Shaping a minibinder against orotate phosphoribosyltransferase

The target is an orotate phosphoribosyltransferase from Eggerthellales, an enzyme of pyrimidine synthesis, and the sequence here may be just one domain of it. The site combines parts of helices with neighboring loops that carry charged side chains and a tryptophan.

Target: MERAEVIDILTRMKALPEDVESLDSSAVTFDAYRLLEDPIVTNRIAVEALQQLPRNYKFDVVLAANEESKLLAYAIATSAWARFAYADLESGEGLTNGFRIDKDEKVLMVDTLVDEATSFEDMVDLIASKKAKNAGAVSVVALGEANPLSENFYPLLRF

Starting binder, 93 residues: GSVYDEEALAELEIEDEDDLEMLIALFNKLDENGYGDVARNAVKLMLSLSPELRDVFVMTVRNASKRYGLEEADPKVVAAYFRQMIAQFEALQ

Computed backbone of the complex, before any changes:
Amino acid sequence: MERAEVIDILTRMKALPEDVESLDSSAVTFDAYRLLEDPIVTNRIAVEALQQLPRNYKFDVVLAANEESKLLAYAIATSAWARFAYADLESGEGLTNGFRIDKDEKVLMVDTLVDEATSFEDMVDLIASKKAKNAGAVSVVALGEANPLSENFYPLLRF
Amino acid sequence: GSVYDEEALAELEIEDEDDLEMLIALFNKLDENGYGDVARNAVKLMLSLSPELRDVFVMTVRNASKRYGLEEADPKVVAAYFRQMIAQFEALQ
């Protein structure tokens, strides 16, 4: 899908504000649950996120670390036939419920919205603690110049 | 001889050598075990996909092969997998 088509879909769902392209980055909001309540559209967005990746992109596990990103990461893992993992980074427990990241596996991180306050340090540290590999990250929306990774951060939409 | 080789799949433009060898092995497994129609339909589907969506299809086959041992699996299981993938990717077009 083209950028304008994705924006139109998300605006109609009320996930993005009207006339979002006219807003300053600081005024842009993204209500991810308006997308996530529709599994059909969520699955389509997951495929779009995968289609934007470089050719021959490889990963084994899709990782989320917050509740709304869990649903998107699951959709991406489903579409890619990869494994899904979830971490509770606030508790310090790391991977929960027996989810696994094995040595040398390539881990794709997912967040729904990335802004200047977003940090992937705790997920990156977790991946390293399992002697696994950082396979970058995807998001639906990134605001301004936000870039929580030095390489391989692929937002579907940037405002 | 085997029906599928690098030349038979050249139009798919699979750049990763390991991915290409994997597809060759799986498609020949299907063809040699009575599931040639599934292999032909999979190739036909892949040719019909945009390059970006074809890359996602290859990604799914690679991940499934790694997780479920498709190259060593019963041909019936491999056929069921490809039938499912064909249906899913047809729905995305």

The binder reaches the site with helix 4, helix 5 and an acidic loop. Each round mutates the template, the best design so far, and is compared with it. All structures and effects on binding come from a model's predictions, with nothing measured.

Round one puts glutamine in place of Asn63, which sits in helix 4, hydrogen bonds to the backbone of target Ala80 and lies against target Trp81. Computed binding goes down sharply, and the template stays. The complex can no longer be placed reliably, so the cause is unclear, though the longer amide may overshoot its backbone partner.

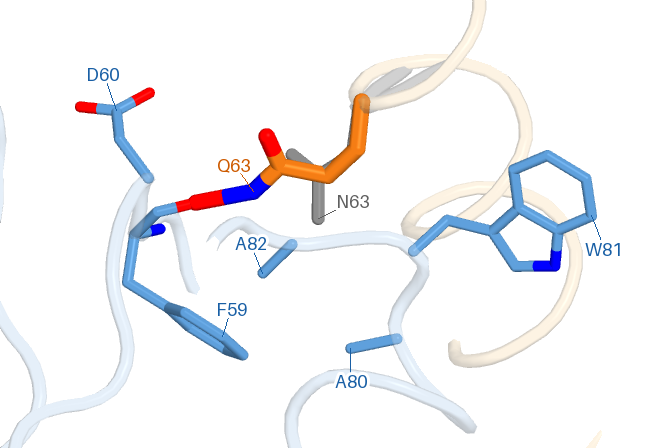
Asn63 to glutamine near target Ala80 and Trp81, with the old side chain gray, the new one orange and target residues blue. Each close-up shows one of several predicted models, with close polar atoms joined by dashes; the text follows the consensus of the predictions, so the two can differ.

Round two tries lysine in place of Glu13 and arginine in place of Asp16, both in the acidic loop. Glu13's backbone hydrogen bonds to target Arg55, while Asp16 touches target Asn56 and pairs with target Lys58. The pair is computed to be strongly unfavorable and is dropped. No dependable arrangement emerges, but positive charges facing a basic patch plausibly repel it.

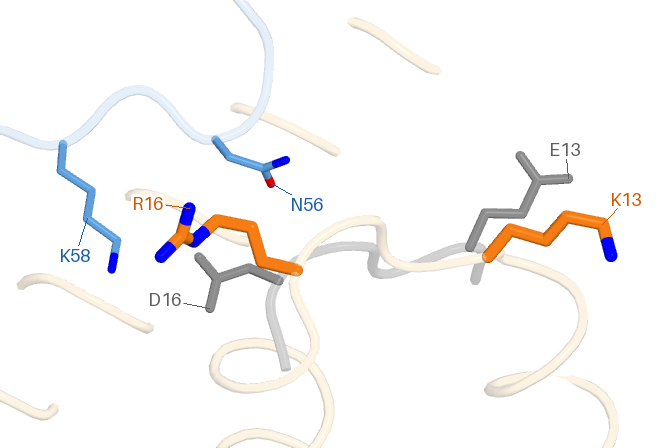
Asp16 to arginine and Glu13 to lysine, with target Asn56 and Lys58.

Next comes asparagine in place of Asp55, with isoleucine in place of Lys66. These helix 4 residues form salt bridges with target Arg55 and Asp60, respectively. Computed binding falls steeply, leaving the template as it is. The asparagine only grazes the arginine, and the isoleucine finds no lasting partner. Either lost charge pair could be responsible.

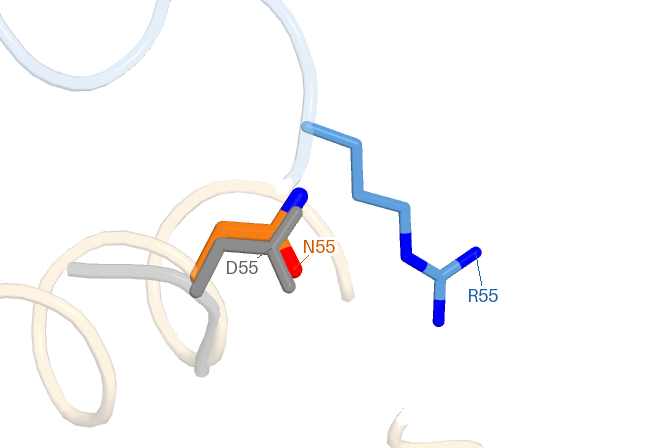
Asp55 to asparagine, beside target Arg55.

Round four puts phenylalanine in place of Tyr68, a helix 4 residue resting on target Trp81. Computed binding goes up, and this becomes the template. The ring still meets the tryptophan, so the contacts do not explain the gain. Perhaps the spot is better off without a polar hydroxyl.

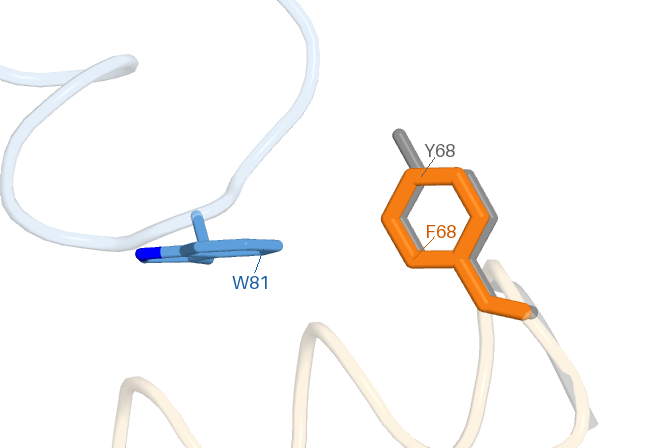
Tyr68 to phenylalanine, beside target Trp81.

In helix 5, round five tries isoleucine in place of Tyr81, which also leans on the target's Trp81. The mutation is computed to be favorable and is carried forward. Isoleucine keeps that contact, and binder Gln88 now hydrogen bonds to the tryptophan and to the backbone of target Ser79. A smaller side chain may let the helix settle into a better position.

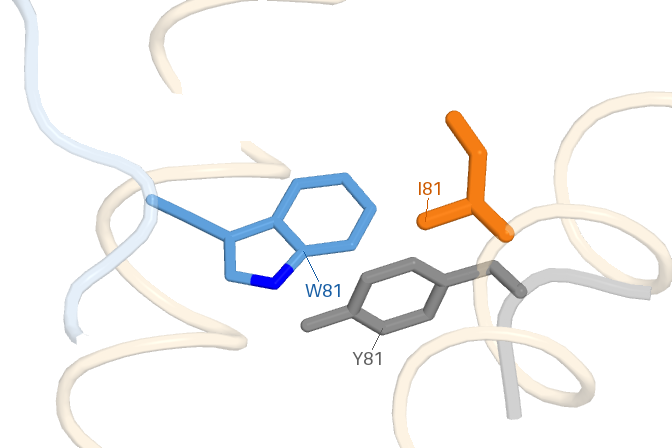
Binder Tyr81 to isoleucine, beside target Trp81.

Round six puts tryptophan in place of Gln88, the residue making those hydrogen bonds. Computed binding drops a long way, so glutamine stays. The new ring merely brushes target Asn43, Thr78 and Ser79. It apparently gives up the bonds without finding a snug fit in return.

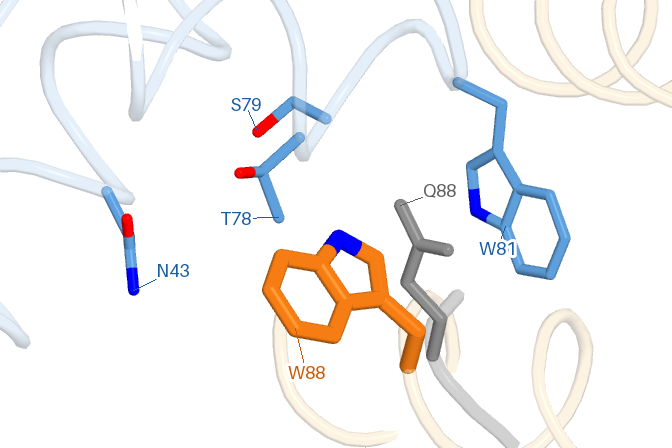
Gln88 to tryptophan, among target Asn43, Thr78, Ser79 and Trp81.

Round seven tries isoleucine in place of Met59, which lies against target Phe59 from helix 4. Computed binding holds about level, and methionine is retained. Isoleucine reaches the same ring, suggesting that another hydrophobic shape can do the job.

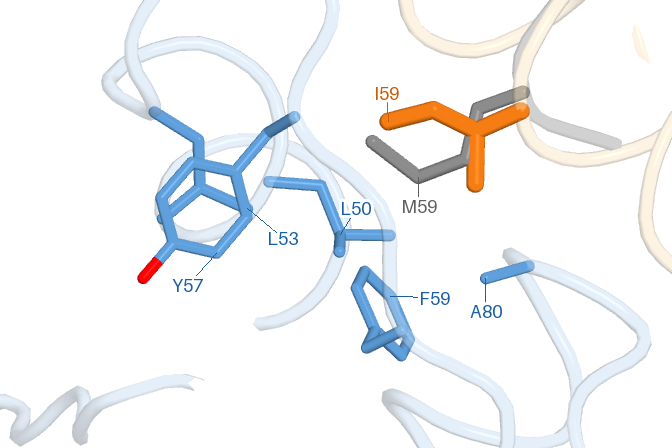
Met59 to isoleucine, near target Tyr57, Phe59 and Ala80.

Round eight combines asparagine in place of Val56 with glutamate in place of Arg62. In helix 4, the valine nestles against target Leu50 and Gln51, while the arginine touches target Lys58 and hydrogen bonds to the backbone of target Tyr57. Together they are computed to be highly unfavorable, and neither is kept. Glutamate gains a salt bridge to Lys58, but the backbone bond goes, asparagine hardly reaches its neighbors, and binder Glu13 and Glu15 let go of target Arg55. The new charge pair seems too little to cover those losses.

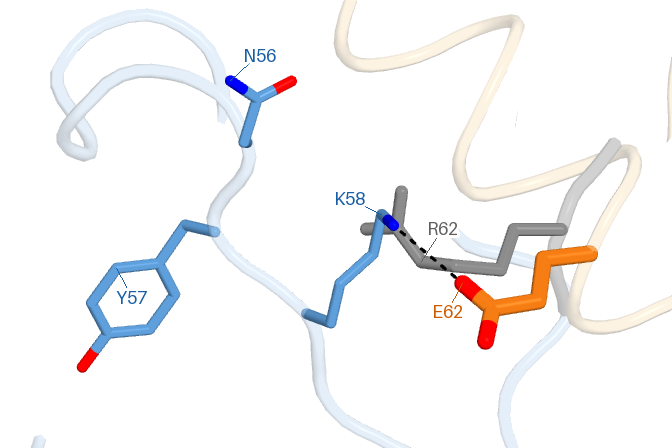
Arg62 to glutamate, with target Asn56, Tyr57 and Lys58.

Round nine puts tyrosine in place of Gln88, the hydrogen bond partner of target Ser79 and Trp81. Computed binding goes down, and the template stands. Tyrosine bonds to Ser79 but loses the link to Trp81. Both aromatics tried here seem less able than a flexible amide to bridge the two.

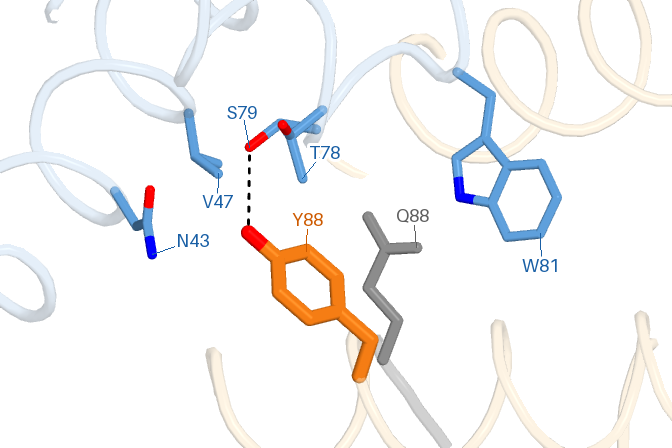
Gln88 to tyrosine, near target Val47, Ser79 and Trp81.

Round ten brings lysine in place of Ala64, which faces target Trp81 from helix 4, and tyrosine in place of Leu92, which meets target Val47 from helix 5. The computed effect is very unfavorable, and both are discarded. Each keeps its partner, and the tyrosine's backbone bonds to target Arg44, yet binder Ile81, Gln84 and Met85 all leave the tryptophan. Added bulk at either position may pry helix 5 away.

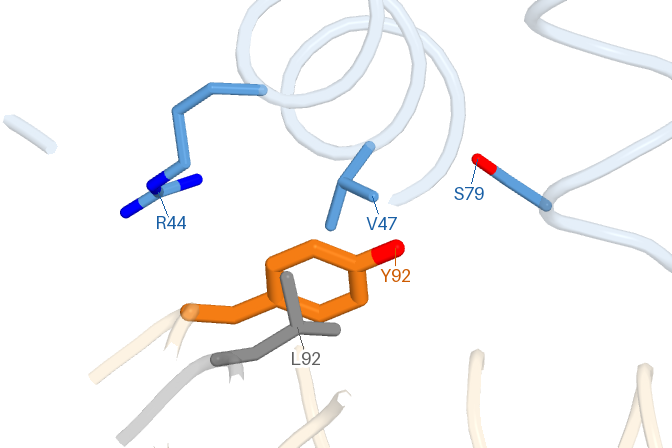
Leu92 to tyrosine, with target Arg44, Val47 and Ser79.

Round eleven tries alanine in place of Thr60 and isoleucine in place of Met85. Both old residues contact target Trp81, and the threonine also touches target Ala80. Computed binding rises, making this the new template. Both replacements stay on the tryptophan, while binder Met59 gains target Tyr57 and Ala80, and binder Asn63 gains target Ala82. The surfaces may fit more closely, though neither mutation can be credited alone.

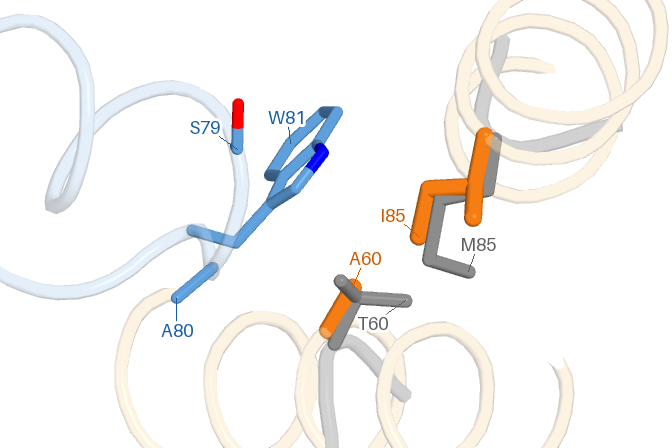
Thr60 to alanine and Met85 to isoleucine, around target Ser79, Ala80 and Trp81.

Round twelve puts valine in place of Ala60, now resting on target Trp81. The mutation is computed to be roughly neutral, so alanine remains. Valine adds contact with target Ala80, but binder Met59 and Asn63 lose their recent gains, which may cancel the benefit.

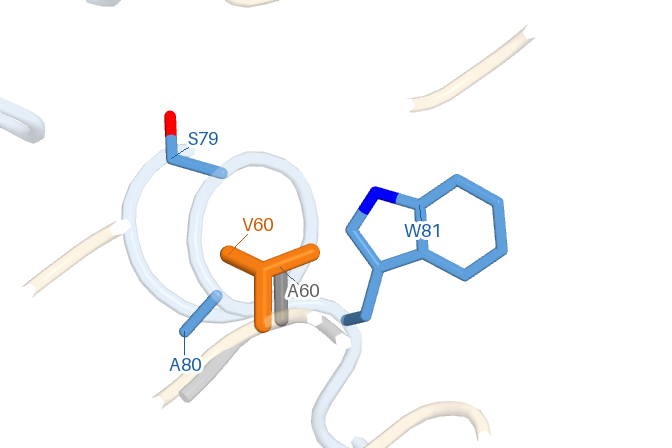
Ala60 to valine, beside target Ser79, Ala80 and Trp81.

Round thirteen pairs asparagine in place of Ser50, a loop residue that skims target Gln51, with glutamate in place of Ala60, next to target Trp81. Computed binding goes far down, and the pair is set aside. Asparagine remains peripheral. Glutamate presses against target Ser79, Ala80 and Trp81 and hydrogen bonds to the tryptophan, while binder Gln88 loses its bond to Ser79. Burying a charge is the likelier cost, though it is not tested alone.

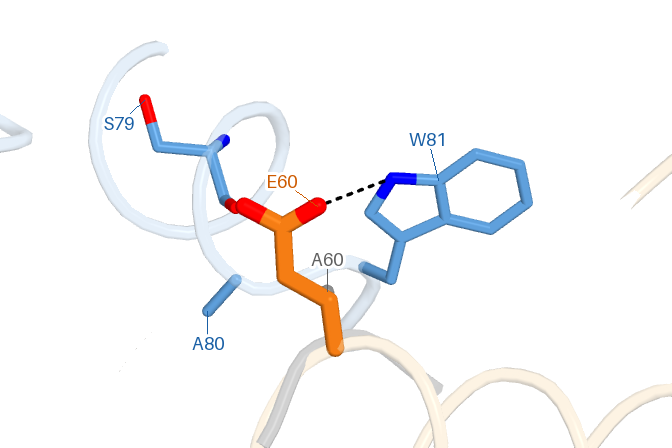
Ala60 to glutamate, beside target Ser79, Ala80 and Trp81.

Round fourteen puts methionine in place of Glu52, which touches target Gln51, and aspartate in place of Asn63, which bonds to the backbone of target Ala80 and contacts target Trp81 and Ala82. This is computed to be strongly unfavorable, and the template is unchanged. Methionine keeps its contact. Aspartate loses the hydrogen bond and sits near the like charge of target Asp60, making it the main suspect.

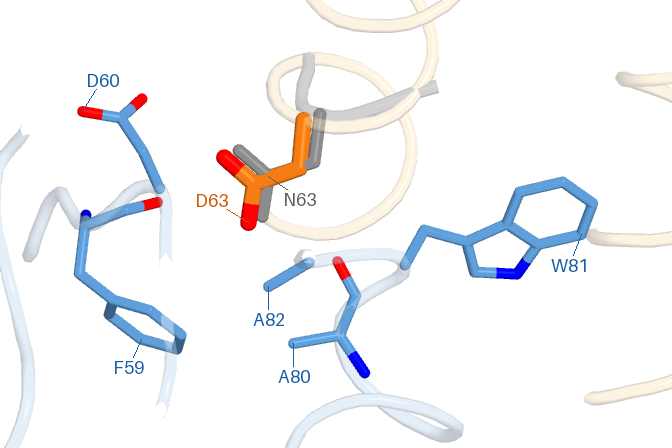
Asn63 to aspartate, near target Asp60, Ala80, Trp81 and Ala82.

Round fifteen tries leucine in place of Met59, which now spans target Tyr57, Phe59 and Ala80. Computed binding is essentially unchanged, and methionine stays. Leucine trades Tyr57 for target Lys58, and nearby polar contacts reshuffle. Again the position seems tolerant of different hydrophobic shapes.

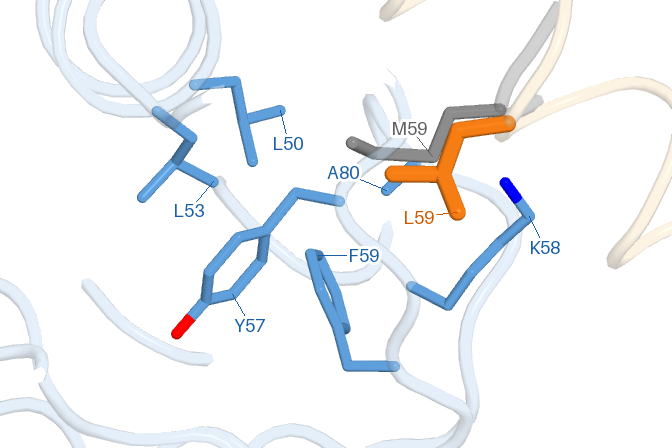
Met59 to leucine, near target Tyr57, Lys58, Phe59 and Ala80.

Round sixteen puts asparagine in place of Ile85, which sits against target Trp81. The mutation is computed to be unfavorable and is not adopted. Asparagine still touches the tryptophan and even hydrogen bonds to it, but that probably does not repay the loss of a nonpolar surface.

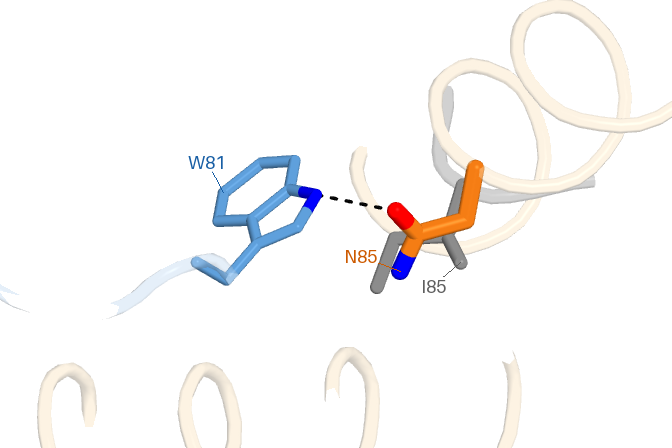
Ile85 to asparagine, beside target Trp81.

Round seventeen has phenylalanine in place of Asp55, the partner of target Arg55, and glutamate in place of Arg67, which bonds to the backbone of target Trp81 and Ala82 and lies along target Ala82 and Arg83. Computed binding declines, so neither is kept. Phenylalanine spreads over target Arg55, Asn56 and Tyr57, while glutamate makes no persistent contact. The new packing apparently cannot offset the lost salt bridge and backbone bonds.

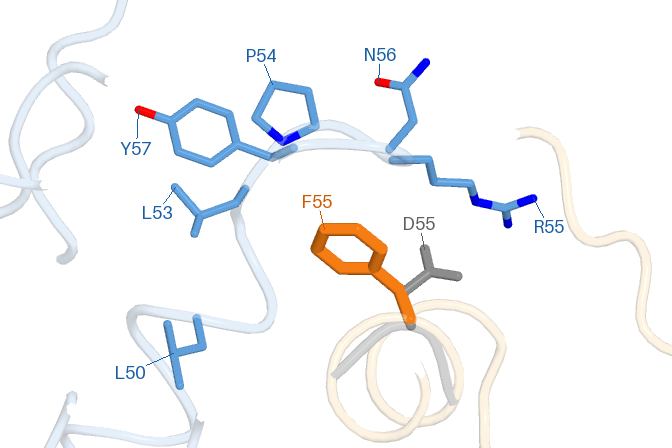
Asp55 to phenylalanine, near target Arg55, Asn56 and Tyr57.

The best design overall is the template from round eleven, carrying Ala60, Phe68, Ile81 and Ile85. Its computed binding is far above the start, and its interface is predicted with confidence.

Final binder: GSVYDEEALAELEIEDEDDLEMLIALFNKLDENGYGDVARNAVKLMLSLSPELRDVFVMAVRNASKRFGLEEADPKVVAAIFRQIIAQFEALQ

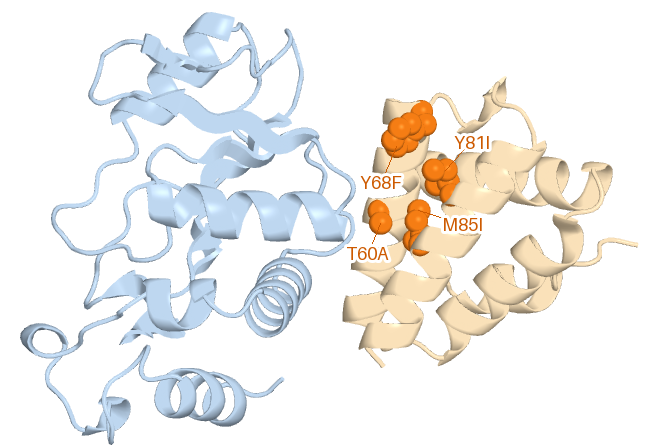
The final complex, with the target pale blue, the binder pale orange and side chains that differ from the start as orange spheres.

Above all, the predictions favor a close, nonpolar cradle for target Trp81, which every retained mutation touches. That means alanine or valine at binder position 60, alanine at 64, phenylalanine at 68 and isoleucine at 81 and 85. Binder position 59 accepts methionine, isoleucine or leucine against target Phe59, while binder Val56 and Leu92 cover target Leu50 and Val47.

Around this core, the predictions favor keeping binder Asn63, Gln88, Arg62 and Arg67 for their hydrogen bonds to the target's backbone. They also favor matched charges, with binder Glu15, Asp16 and Asp55 facing target Arg55 and Lys58, and binder Lys66 facing target Asp60. Much of this support comes from paired mutations, so individual contributions are uncertain.

The choices to avoid, by these predictions, are aromatics at binder position 88, a longer or acidic side chain at 63, positive charges in the acidic loop, and polar or charged replacements in the cradle, even ones that offer the tryptophan a hydrogen bond.